# Substitutions in an antibody Fv modelled against a Spirosoma fluviale response regulator receiver domain

Target, from a response regulator receiver domain-containing protein: MHKYLILHKIYDLVLLSKYIMRNHILFVDDDPFIGFLIQHGLKKKFELTSCTNGLQAIDWFEKGHQPDLIITDLNMPLVTGQALIERIRSSSRGQQIPILVVSANTDNIVRNYCQELGANDFIGKPFSLKELILRINRQLQSTPIA

Starting Fv: VH: QVQLQESGAEVMKPGASVKISCKATGYNLIYRSMEWVKQRPGHGLEWIGEIQPVLRRIYYNEKFKGKATFTADTSSNTAYMQLSSLTSEDSAVYYCARAPASGYYWGQGTTLTVSS VL: DIELTQSPATLSVTPGDSVSLSCRASQSVLKQLHWYQQKSHESPRLLIKYASQLQSGIPSRFSGSGSGTDFTLSINSVETEDFGMYFCQQVLFYPKTFGGGTKLEIK

The two are predicted to dock like this:
């Protein structure tokens, strides 16, 4: 096989790998309806790991996993969304991971609080899947994979 | 630079109440949890609880529920802990501390002496 | 409440020795455990956060390891300024309990 033809095949495989590698999202919310919506709305575009509480999410993160983006509720049993954000931002692995907070409480002081904790965006409940996907894509484009 | 400055030492009689202050500088205390810790002479550290002002969340160690009350004043950037119905068992050093997500900060401690 | 048992209660060493301090939790706290140093008449100082992350400004002779229920603080080549009390604290569950402490003293 000609050496030049082998390089073309390698280049084609790299391009194909790039197109089928999906960004990995950690989703954390204790509402089963929201969990169902996210699974069916996002699974075609993204690799998805779902947790129903902050304890599962911290355990998952502490095992060394690194998602491309995190979506979390603030109010969760066992370990709160605030505690999760603080844990993520306390590690070098988590410094650059975009965090989107979803919350039924849309007061500006809560939005500012999330920003001070280190969240990158804030989405009010109820939300549309189109708006969510737009915000996910905006964060993934503005935060290069490290 | 972040600093937590506590109020000065107190000498109180049994049955009284005392309010210990913790003034934060270098950050807005409303956006961080403030924790309170007790240390009796020759004893270890006891976690009293924490306040999260924005979320209006307060967590008390059950041992201190009814004994300790936390408040925060955004205008003075100061957190407070009130201890009620003082007994000799309340004689201790009391610390305020900010939770260590990106770093830790402790107050210098407030010595409380309860004696008749 | 999560009980944290620190051992030994007292550790007598000569400067230059390497030591390990133990903290054992009554149930898993994942890696949600911090280590503090406290010298006489001072506030506690954070050494290690989340079991193994060295706090900024702390000498590299300090290290932490463990997860779940068994945790270790190691000091490689103890220096004279390292003598004092050492506490662990778990931060996963309320109340965020402390261990009883280990006193590191000069032999």
């Amino acid at each position: 096989m000609h050496k030049y033809l082998i390089l073309h095949k390698i280049y084609d495989l790299v391009l194909l790998s790039k197109y089928i590698m999906r960004n990995h999202i950690l989703f954390v919310d204790d509402d089963p309806f929201i969990g169902f919506l996210i699974q069916h709305g996002l699974k075609k575009k993204f690799e998805l790991t779902s947790c129903t509480n902050g304890l599962q999410a911290i355990d998952w993160f502490e095992k060394g996993h690194q998602p491309d983006l995190i979506i979390t509720d603030l109010n969760m049993p066992l370990v709160t969304g605030q505690a999760l954000i603080e844990r993520i931002r306390s590690s070098s692995r988590g410094q650059q991971i975009p965090i989107l907070v979803v919350s039924a409480n849309t007061d500006n002081i809560v939005r500012n609080y999330c920003q001070e904790l280190g969240a990158n965006d804030f989405i009010g409940k109820p939300f549309s899947l189109k708006e969510l996907i737009l915000r996910i894509n905006r964060q993934l484009q503005s935060t290069p994979i490290a | 630079q972040v600093q937590l400055q506590e109020s000065g030492a107190e000498v109180m009689k049994p049955g009284a109440s005392v309010k210990i202050s913790c003034k934060a500088t270098g950050y807005n205390l409303i956006y961080r949890s403030m924790e309170w810790v007790k240390q009796r002479p020759g004893h270890g550290l006891e976690w009293i609880g924490e306040i999260q002002p924005v979320l209006r969340r307060i967590y008390y160690n059950e041992k201190f529920k009814g004994k300790a009350t936390f408040t925060a004043d955004t205008s003075s950037n100061t957190a407070y802990m009130q201890l009620s119905s003082l007994t000799s068992e309340d004689s201790a050093v009391y610390y305020c501390a900010r939770a260590p997500a990106s770093g830790y900060y402790w107050g210098q401690g407030t010595t409380l002496t309860v004696s008749s | 409440d999560i009980e944290l048992t620190q051992s030994p209660a007292t550790l007598s060493v000569t400067p230059g020795d390497s030591v390990s301090l133990s903290c054992r939790a009554s149930q898993s706290v994942l890696k949600q455990l911090h280590w503090y140093q406290q010298k006489s008449h001072e506030s506690p100082r954070l050494l290690i956060k989340y079991a193994s992350q060295l706090q900024s400004g702390i000498p590299s002779r300090f290290s932490g390891s463990g997860s779940g229920t068994d945790f270790t603080l190691s000091i490689n080549s103890v220096e004279t300024e390292d003598f004092g009390m050492y506490f662990c604290q778990q931060v996963l569950f309320y109340p965020k309990t402390f261990g009883g402490g280990t006193k590191l003293e000069i032999k």

The site spans a nonpolar helical patch (target I109, V110, Y113), a polar middle (target N75, Q82, E86, R87, S90) and a helix mixing nonpolar and acidic residues (target L55, I58, D59, E62). VH faces the first region, VL faces the last, and they share the middle. Antibody residues are prefixed VH or VL and numbered sequentially along each chain. Every structure and effect on binding below comes from computation, not experiment. The starting Fv is the first lead.

1. Should the binder carry VH Y31T, V54A and L55F, its predicted affinity will fall sharply. All three original residues pack against target Y113, and the candidate has no reliable docked structure. Reshaping that much of one nonpolar contact may be too disruptive, though no single substitution can be blamed.

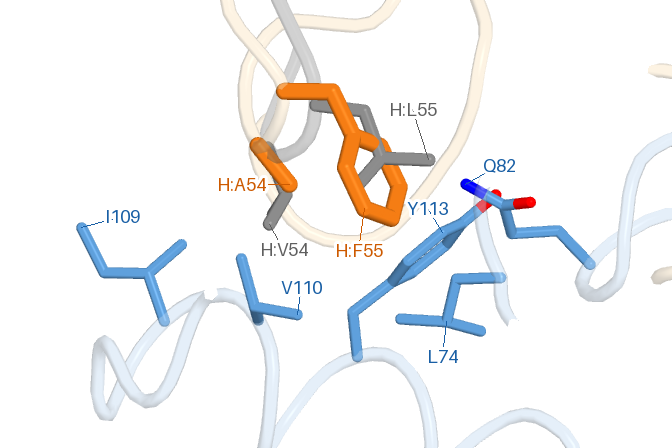
VH L55F and V54A near target I109, V110 and Y113, with old side chains gray, new ones orange and target residues blue. Dashes in these pictures mark polar contacts in a single prediction; the description keeps to bonds found in a majority of the models.

2. VH Y31F with VL K31R and Y50F is predicted to be unfavorable for binding. Both phenylalanines preserve the tyrosines' packing, VH F31 on target N112, Y113 and E116, and VL F50 on target R87 and S90. VL R31 still contacts target E62 but brings its positive charge close to target R87. That repulsion, or the missing hydroxyls, may be responsible.

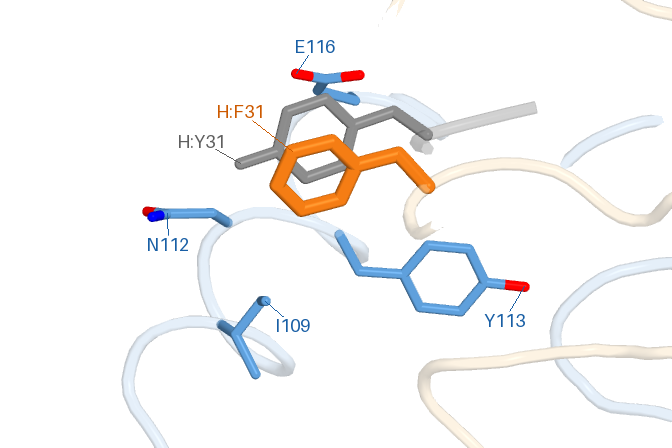
VH Y31F beside target N112, Y113 and E116.

3. VL Q53H, compared with the current lead, produces looser modelled binding. The glutamine in CDR-L2 hydrogen-bonds to target R87 and the backbone of target S90, whereas histidine only grazes them. Its rigid ring probably cannot place polar atoms where the flexible amide does.

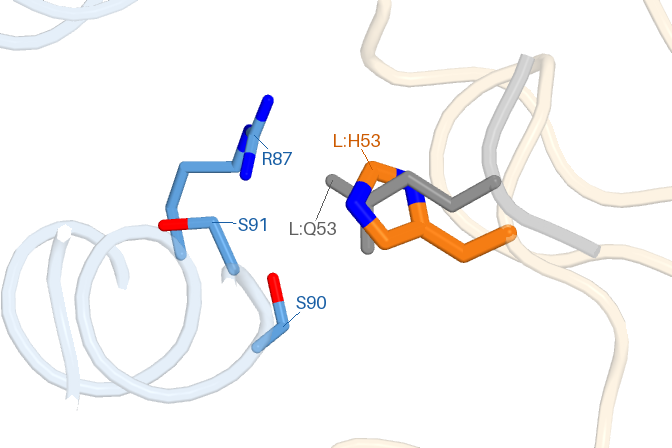
VL Q53H with target R87, S90 and S91.

4. The modelled interface after VH S33P is plausibly much less stable. Serine and proline alike make only marginal contact near target Q82. Elsewhere, VL K31 loses its backbone hydrogen bond to target E62, while VL L30 and L92 gain packing. These shifts hardly explain so large a loss, and proline may instead strain the backbone around CDR-H1.

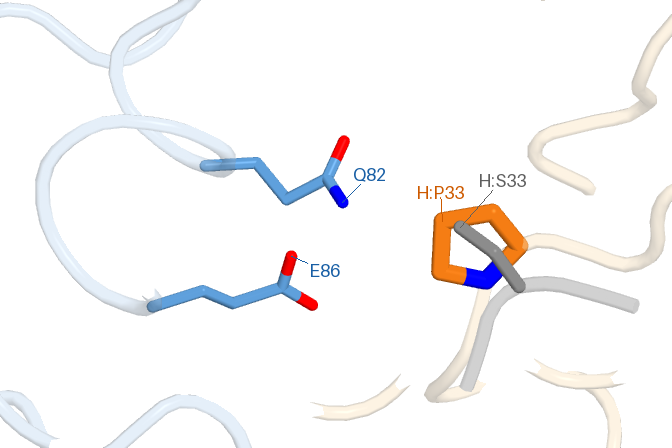
VH S33P near target Q82 and E86.

5. Should the binder carry VH L29F, VH A99R and VL K31E, its affinity is expected to rise. In CDR-H3, VH R99 forms a salt bridge with target E86 where alanine made no lasting contact. VL E31 forms another with target R87 and keeps the backbone hydrogen bond to target E62, despite lying near that like charge. VH position 29 stays off the interface. The two charge pairs are the likeliest explanation, although neither is tested alone. All three substitutions enter the current lead.

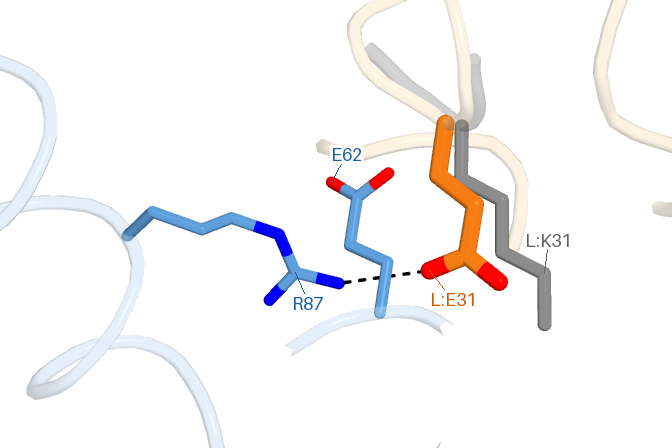
VL K31E with target E62 and R87.

6. The combination of VL L30F, Y50P and Y94T is computed to be strongly unfavorable for binding. VL F30 trades target D59 for target L55 and E62, and VL P50 gives up nearly all the tyrosine's packing on target R87 and S90. VL T94 gains packing and hydrogen bonds at target L78, and several VH contacts rearrange. The new contacts apparently cannot offset the disturbance.

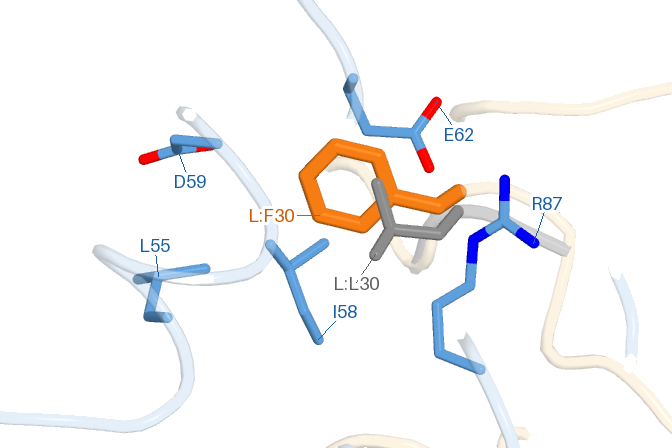
VL L30F with target L55, I58, D59 and E62, the old binder laid onto the new pose.

7. VL L30F alone, compared with the current lead, produces far looser predicted binding. The leucine in CDR-L1 rests on target I58 and D59, and with phenylalanine no dependable binding mode emerges. The ring probably fits this helix face poorly, and could by itself account for the previous candidate's decline.

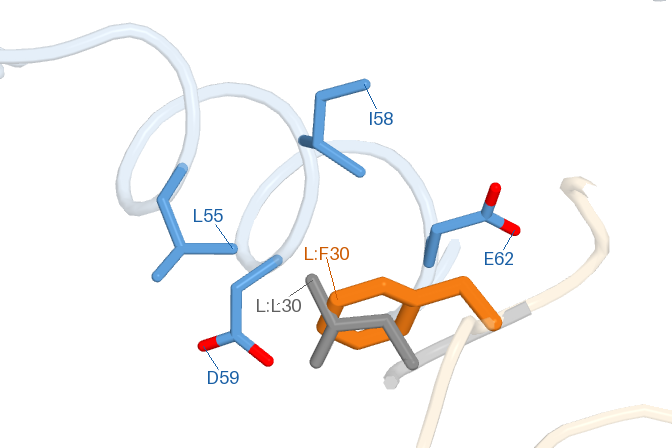
VL L30F near target L55, I58 and D59.

8. The modelled interface after VL Q32S is plausibly more stable. Glutamine packs on target I58 and hydrogen-bonds to target E62, while serine scarcely reaches the target. VH Q52 also loses its packing on target Y113, but VL L30 gains target L55. The smaller side chain may let CDR-L1 settle against the helix, though the contacts explain the gain only partly. The substitution is carried forward.

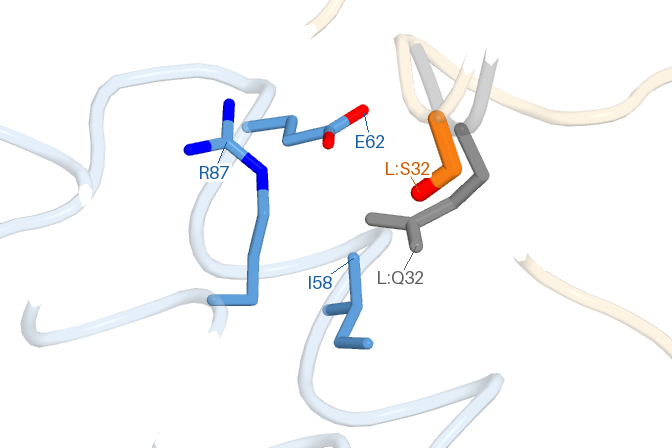
VL Q32S with target I58, E62 and R87.

9. Should the binder carry VH R32Y, V54A and R57D, its predicted affinity will hold roughly steady. VH position 32 is peripheral with either residue. VH D57 forfeits the arginine's hydrogen bonds to target N75 and Q82, and VH A54 keeps target Y113 but releases I109 and V110. In exchange, VH L55 reaches target V110, VH Q52 regains target Y113, and VH Y31 hydrogen-bonds to target N112. Gains and losses may cancel, and the current lead is kept.

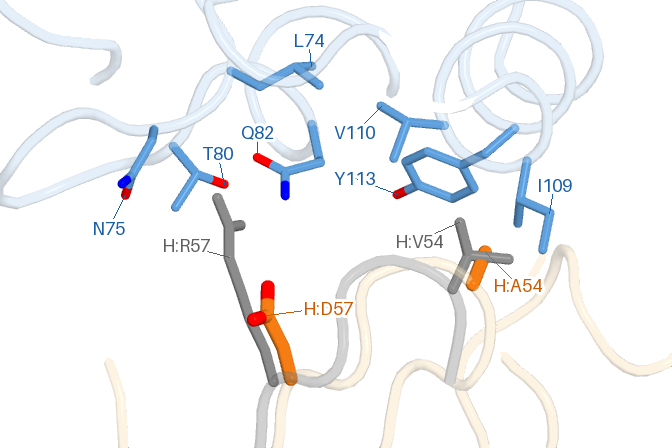
VH V54A and R57D with target N75, Q82, I109, V110 and Y113.

10. VH V54A with VH A101P and VL F93L is predicted to be favorable for binding. VH A54 again packs only on target Y113, and again VH L55 gains target V110 and VH Y31 bonds to target N112. This recurrence suggests that alanine makes room for its neighbors, here with VH R57 intact. VL L93 packs on target L78, whereas phenylalanine met target L55, and VH P101 makes no persistent contact. The credit cannot be divided, and all three join the current lead.

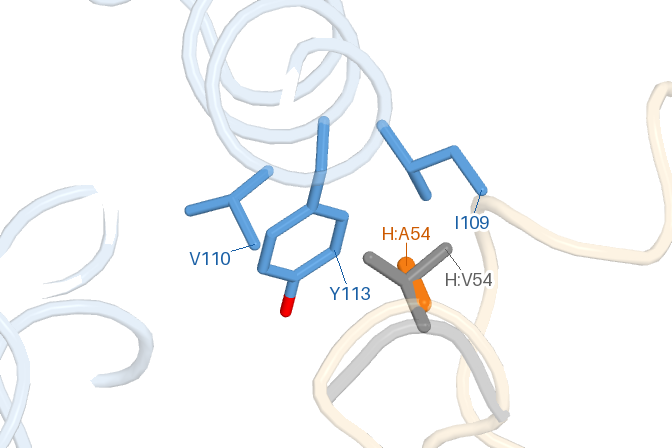
VH V54A against target I109, V110 and Y113.

11. VH L55F with VL L30V and Y94R, compared with the current lead, produces much looser predicted binding. No credible complex is obtained. VL Y94 has no steady contact to lose, but the two leucines pack at opposite ends of the site, VH L55 on target V110 and Y113, and VL L30 on target L55, I58 and D59. Enlarging one and shortening the other may spoil both fits.

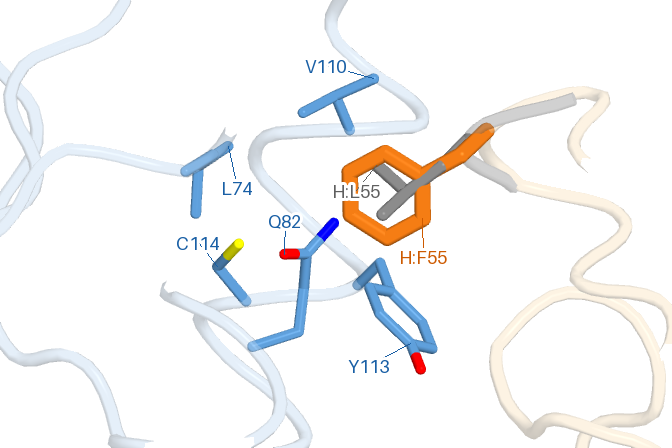
VH L55F near target L74, V110 and Y113.

12. The modelled interface after VH I30T, VH L55Y and VL Y50S is plausibly far less stable. The original residues cover target I109, V110, Y113, R87 and S90, and the candidate cannot be placed with confidence. Threonine and serine offer less packing surface. As in candidates 1 and 11, an aromatic residue at VH 55 accompanies the loss of a defined complex, which hints at crowding without isolating it.

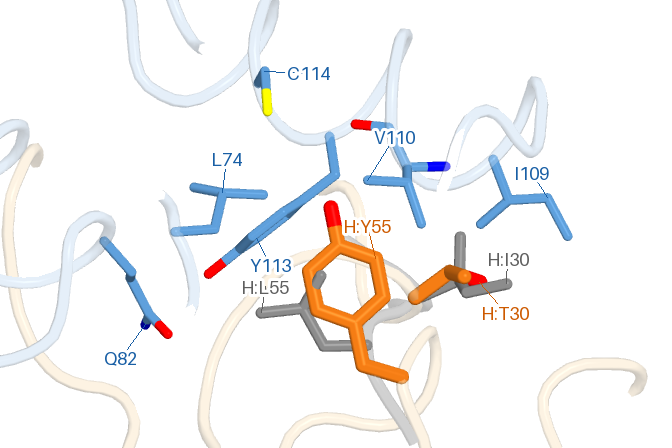
VH L55Y and I30T near target I109, V110 and Y113, the variant laid onto the earlier design's pose.

13. Should the binder carry VL Y50I, its computed affinity will drop steeply. Isoleucine still packs on target R87 and S90, but neighboring VL Q53 loses its bond to the target S90 backbone. VH contacts shift too, with the bond to target Q82 and packing on target V110 lost and new packing on target Q82 and R89. The tyrosine's particular shape may set how the whole Fv sits.

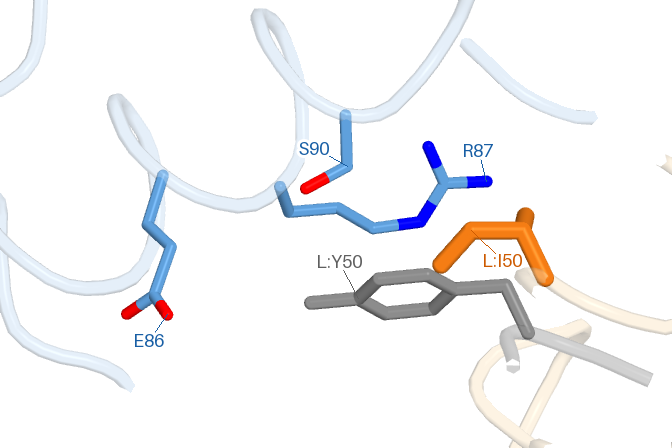
VL Y50I with target E86, R87 and S90.

14. The set VH Y31K, Q52L and R57Q is predicted to be highly unfavorable for binding. Each removes a hydrogen bond, to target N112, Q82 and N75 respectively. VH K31 retains the tyrosine's packing partners, but VH L52 and Q57 make only glancing contact. Leucine has no polar side-chain atoms, and glutamine probably lacks the arginine's reach.

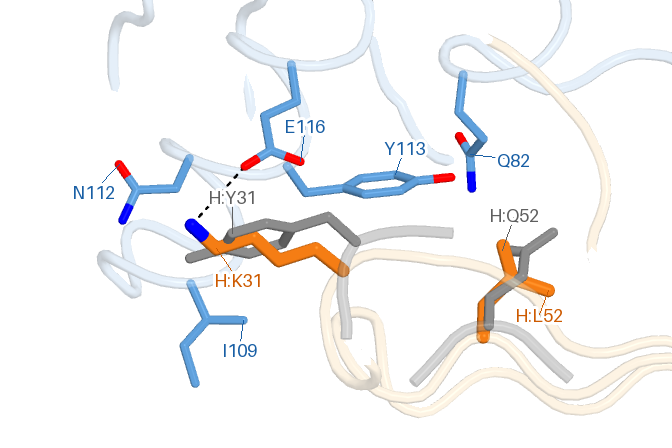
VH Y31K and Q52L with target Q82, N112, Y113 and E116.

15. VH A54V, VH R57N and VL S32Q, compared with the current lead, produce far looser modelled binding. The restored VH V54 regains target I109, and the restored VL Q32 regains target I58 and E62. However, VH N57 loses the bond to target N75, and contacts with target N112, V110 and V79 disappear elsewhere. This fits the idea that small residues at VH 54 and VL 32 help their neighbors, although the arginine's loss confounds the comparison.

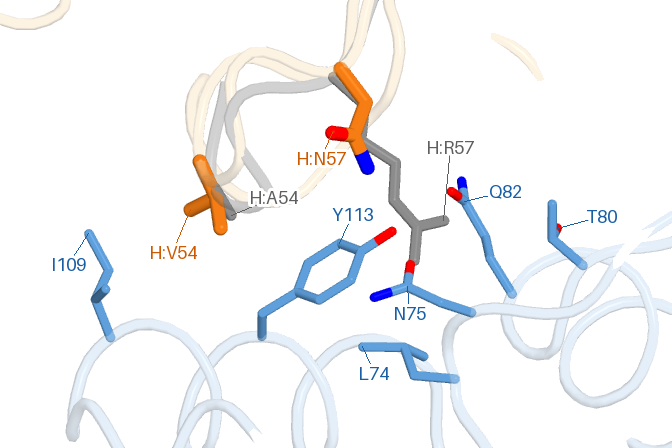
VH A54V and R57N with target N75, Q82, I109 and Y113.

16. The modelled interface after VL L30Q, Y50W and Y94S is plausibly much less stable. VL Q30 keeps target D59 but abandons the nonpolar target L55 and I58, and VL L92 loses target V79. VL W50 adds packing on target E86 and a hydrogen bond to target S90, while VL position 94 remains disengaged. The lost hydrophobic contacts may outweigh whatever tryptophan offers.

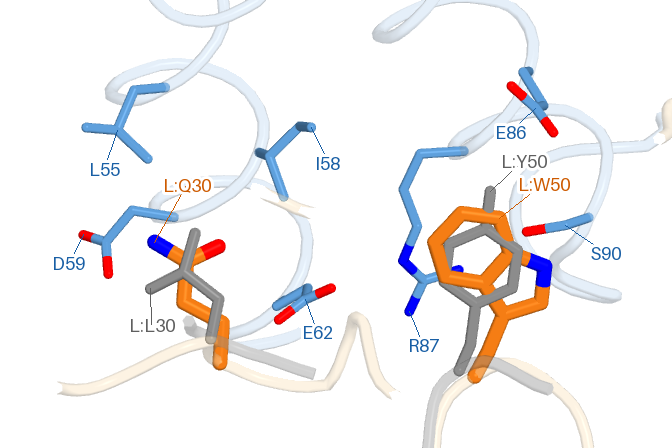
VL L30Q and Y50W with target L55, I58, D59, E86, R87 and S90.

17. Should the binder carry VH I30K, VL E31K and VL S32P, its predicted affinity will fall sharply. No trustworthy arrangement of the complex results. One lysine replaces the nonpolar partner of target I109, the other reverses the charge paired with target R87, and proline may distort CDR-L1. Any of these could contribute.

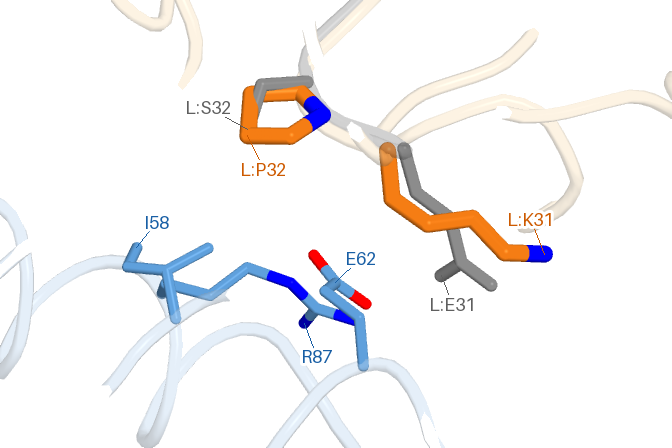
VL E31K and S32P near target I58, E62 and R87.

The best design overall is candidate 10, which carries VH L29F, V54A, A99R and A101P with VL K31E, Q32S and F93L. Its interface is modelled with confidence, and it is predicted to bind far better than the starting Fv.

Final Fv: VH: QVQLQESGAEVMKPGASVKISCKATGYNFIYRSMEWVKQRPGHGLEWIGEIQPALRRIYYNEKFKGKATFTADTSSNTAYMQLSSLTSEDSAVYYCARRPPSGYYWGQGTTLTVSS VL: DIELTQSPATLSVTPGDSVSLSCRASQSVLESLHWYQQKSHESPRLLIKYASQLQSGIPSRFSGSGSGTDFTLSINSVETEDFGMYFCQQVLLYPKTFGGGTKLEIK

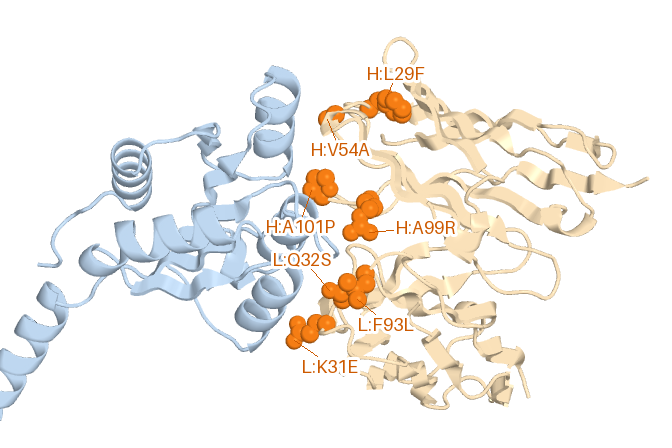
The whole final complex, with the target pale blue, the binder pale orange and side chains that differ from the start as orange spheres.

The predictions favor closely fitted nonpolar side chains at both ends of this site. VH I30, Y31 and L55 cover the target I109, V110 and Y113 patch, while VL L30, L92 and L93 cover target L55, I58, L78 and V79. Across the middle, they favor complementary charges, VH R99 for target E86 and VL E31 for target R87, and a tyrosine at VL 50 against target R87 and S90. Hydrogen bonds complete the interface, from VH Y31 to target N112, VH S33 and Q52 to target Q82, VH R57 to target N75, and VL Q53 to target S90. Small residues are preferred at VL 32 and probably VH 54, even though they make fewer contacts themselves.

The clearest choices to avoid, each tested alone, are phenylalanine at VL 30, isoleucine at VL 50, proline at VH 33 and, less severely, histidine at VL 53. Aromatic residues at VH 55, shorter side chains at VH 57 and positive charge at VL 31 also appear disfavored in the predictions, though that evidence comes only from combined substitutions.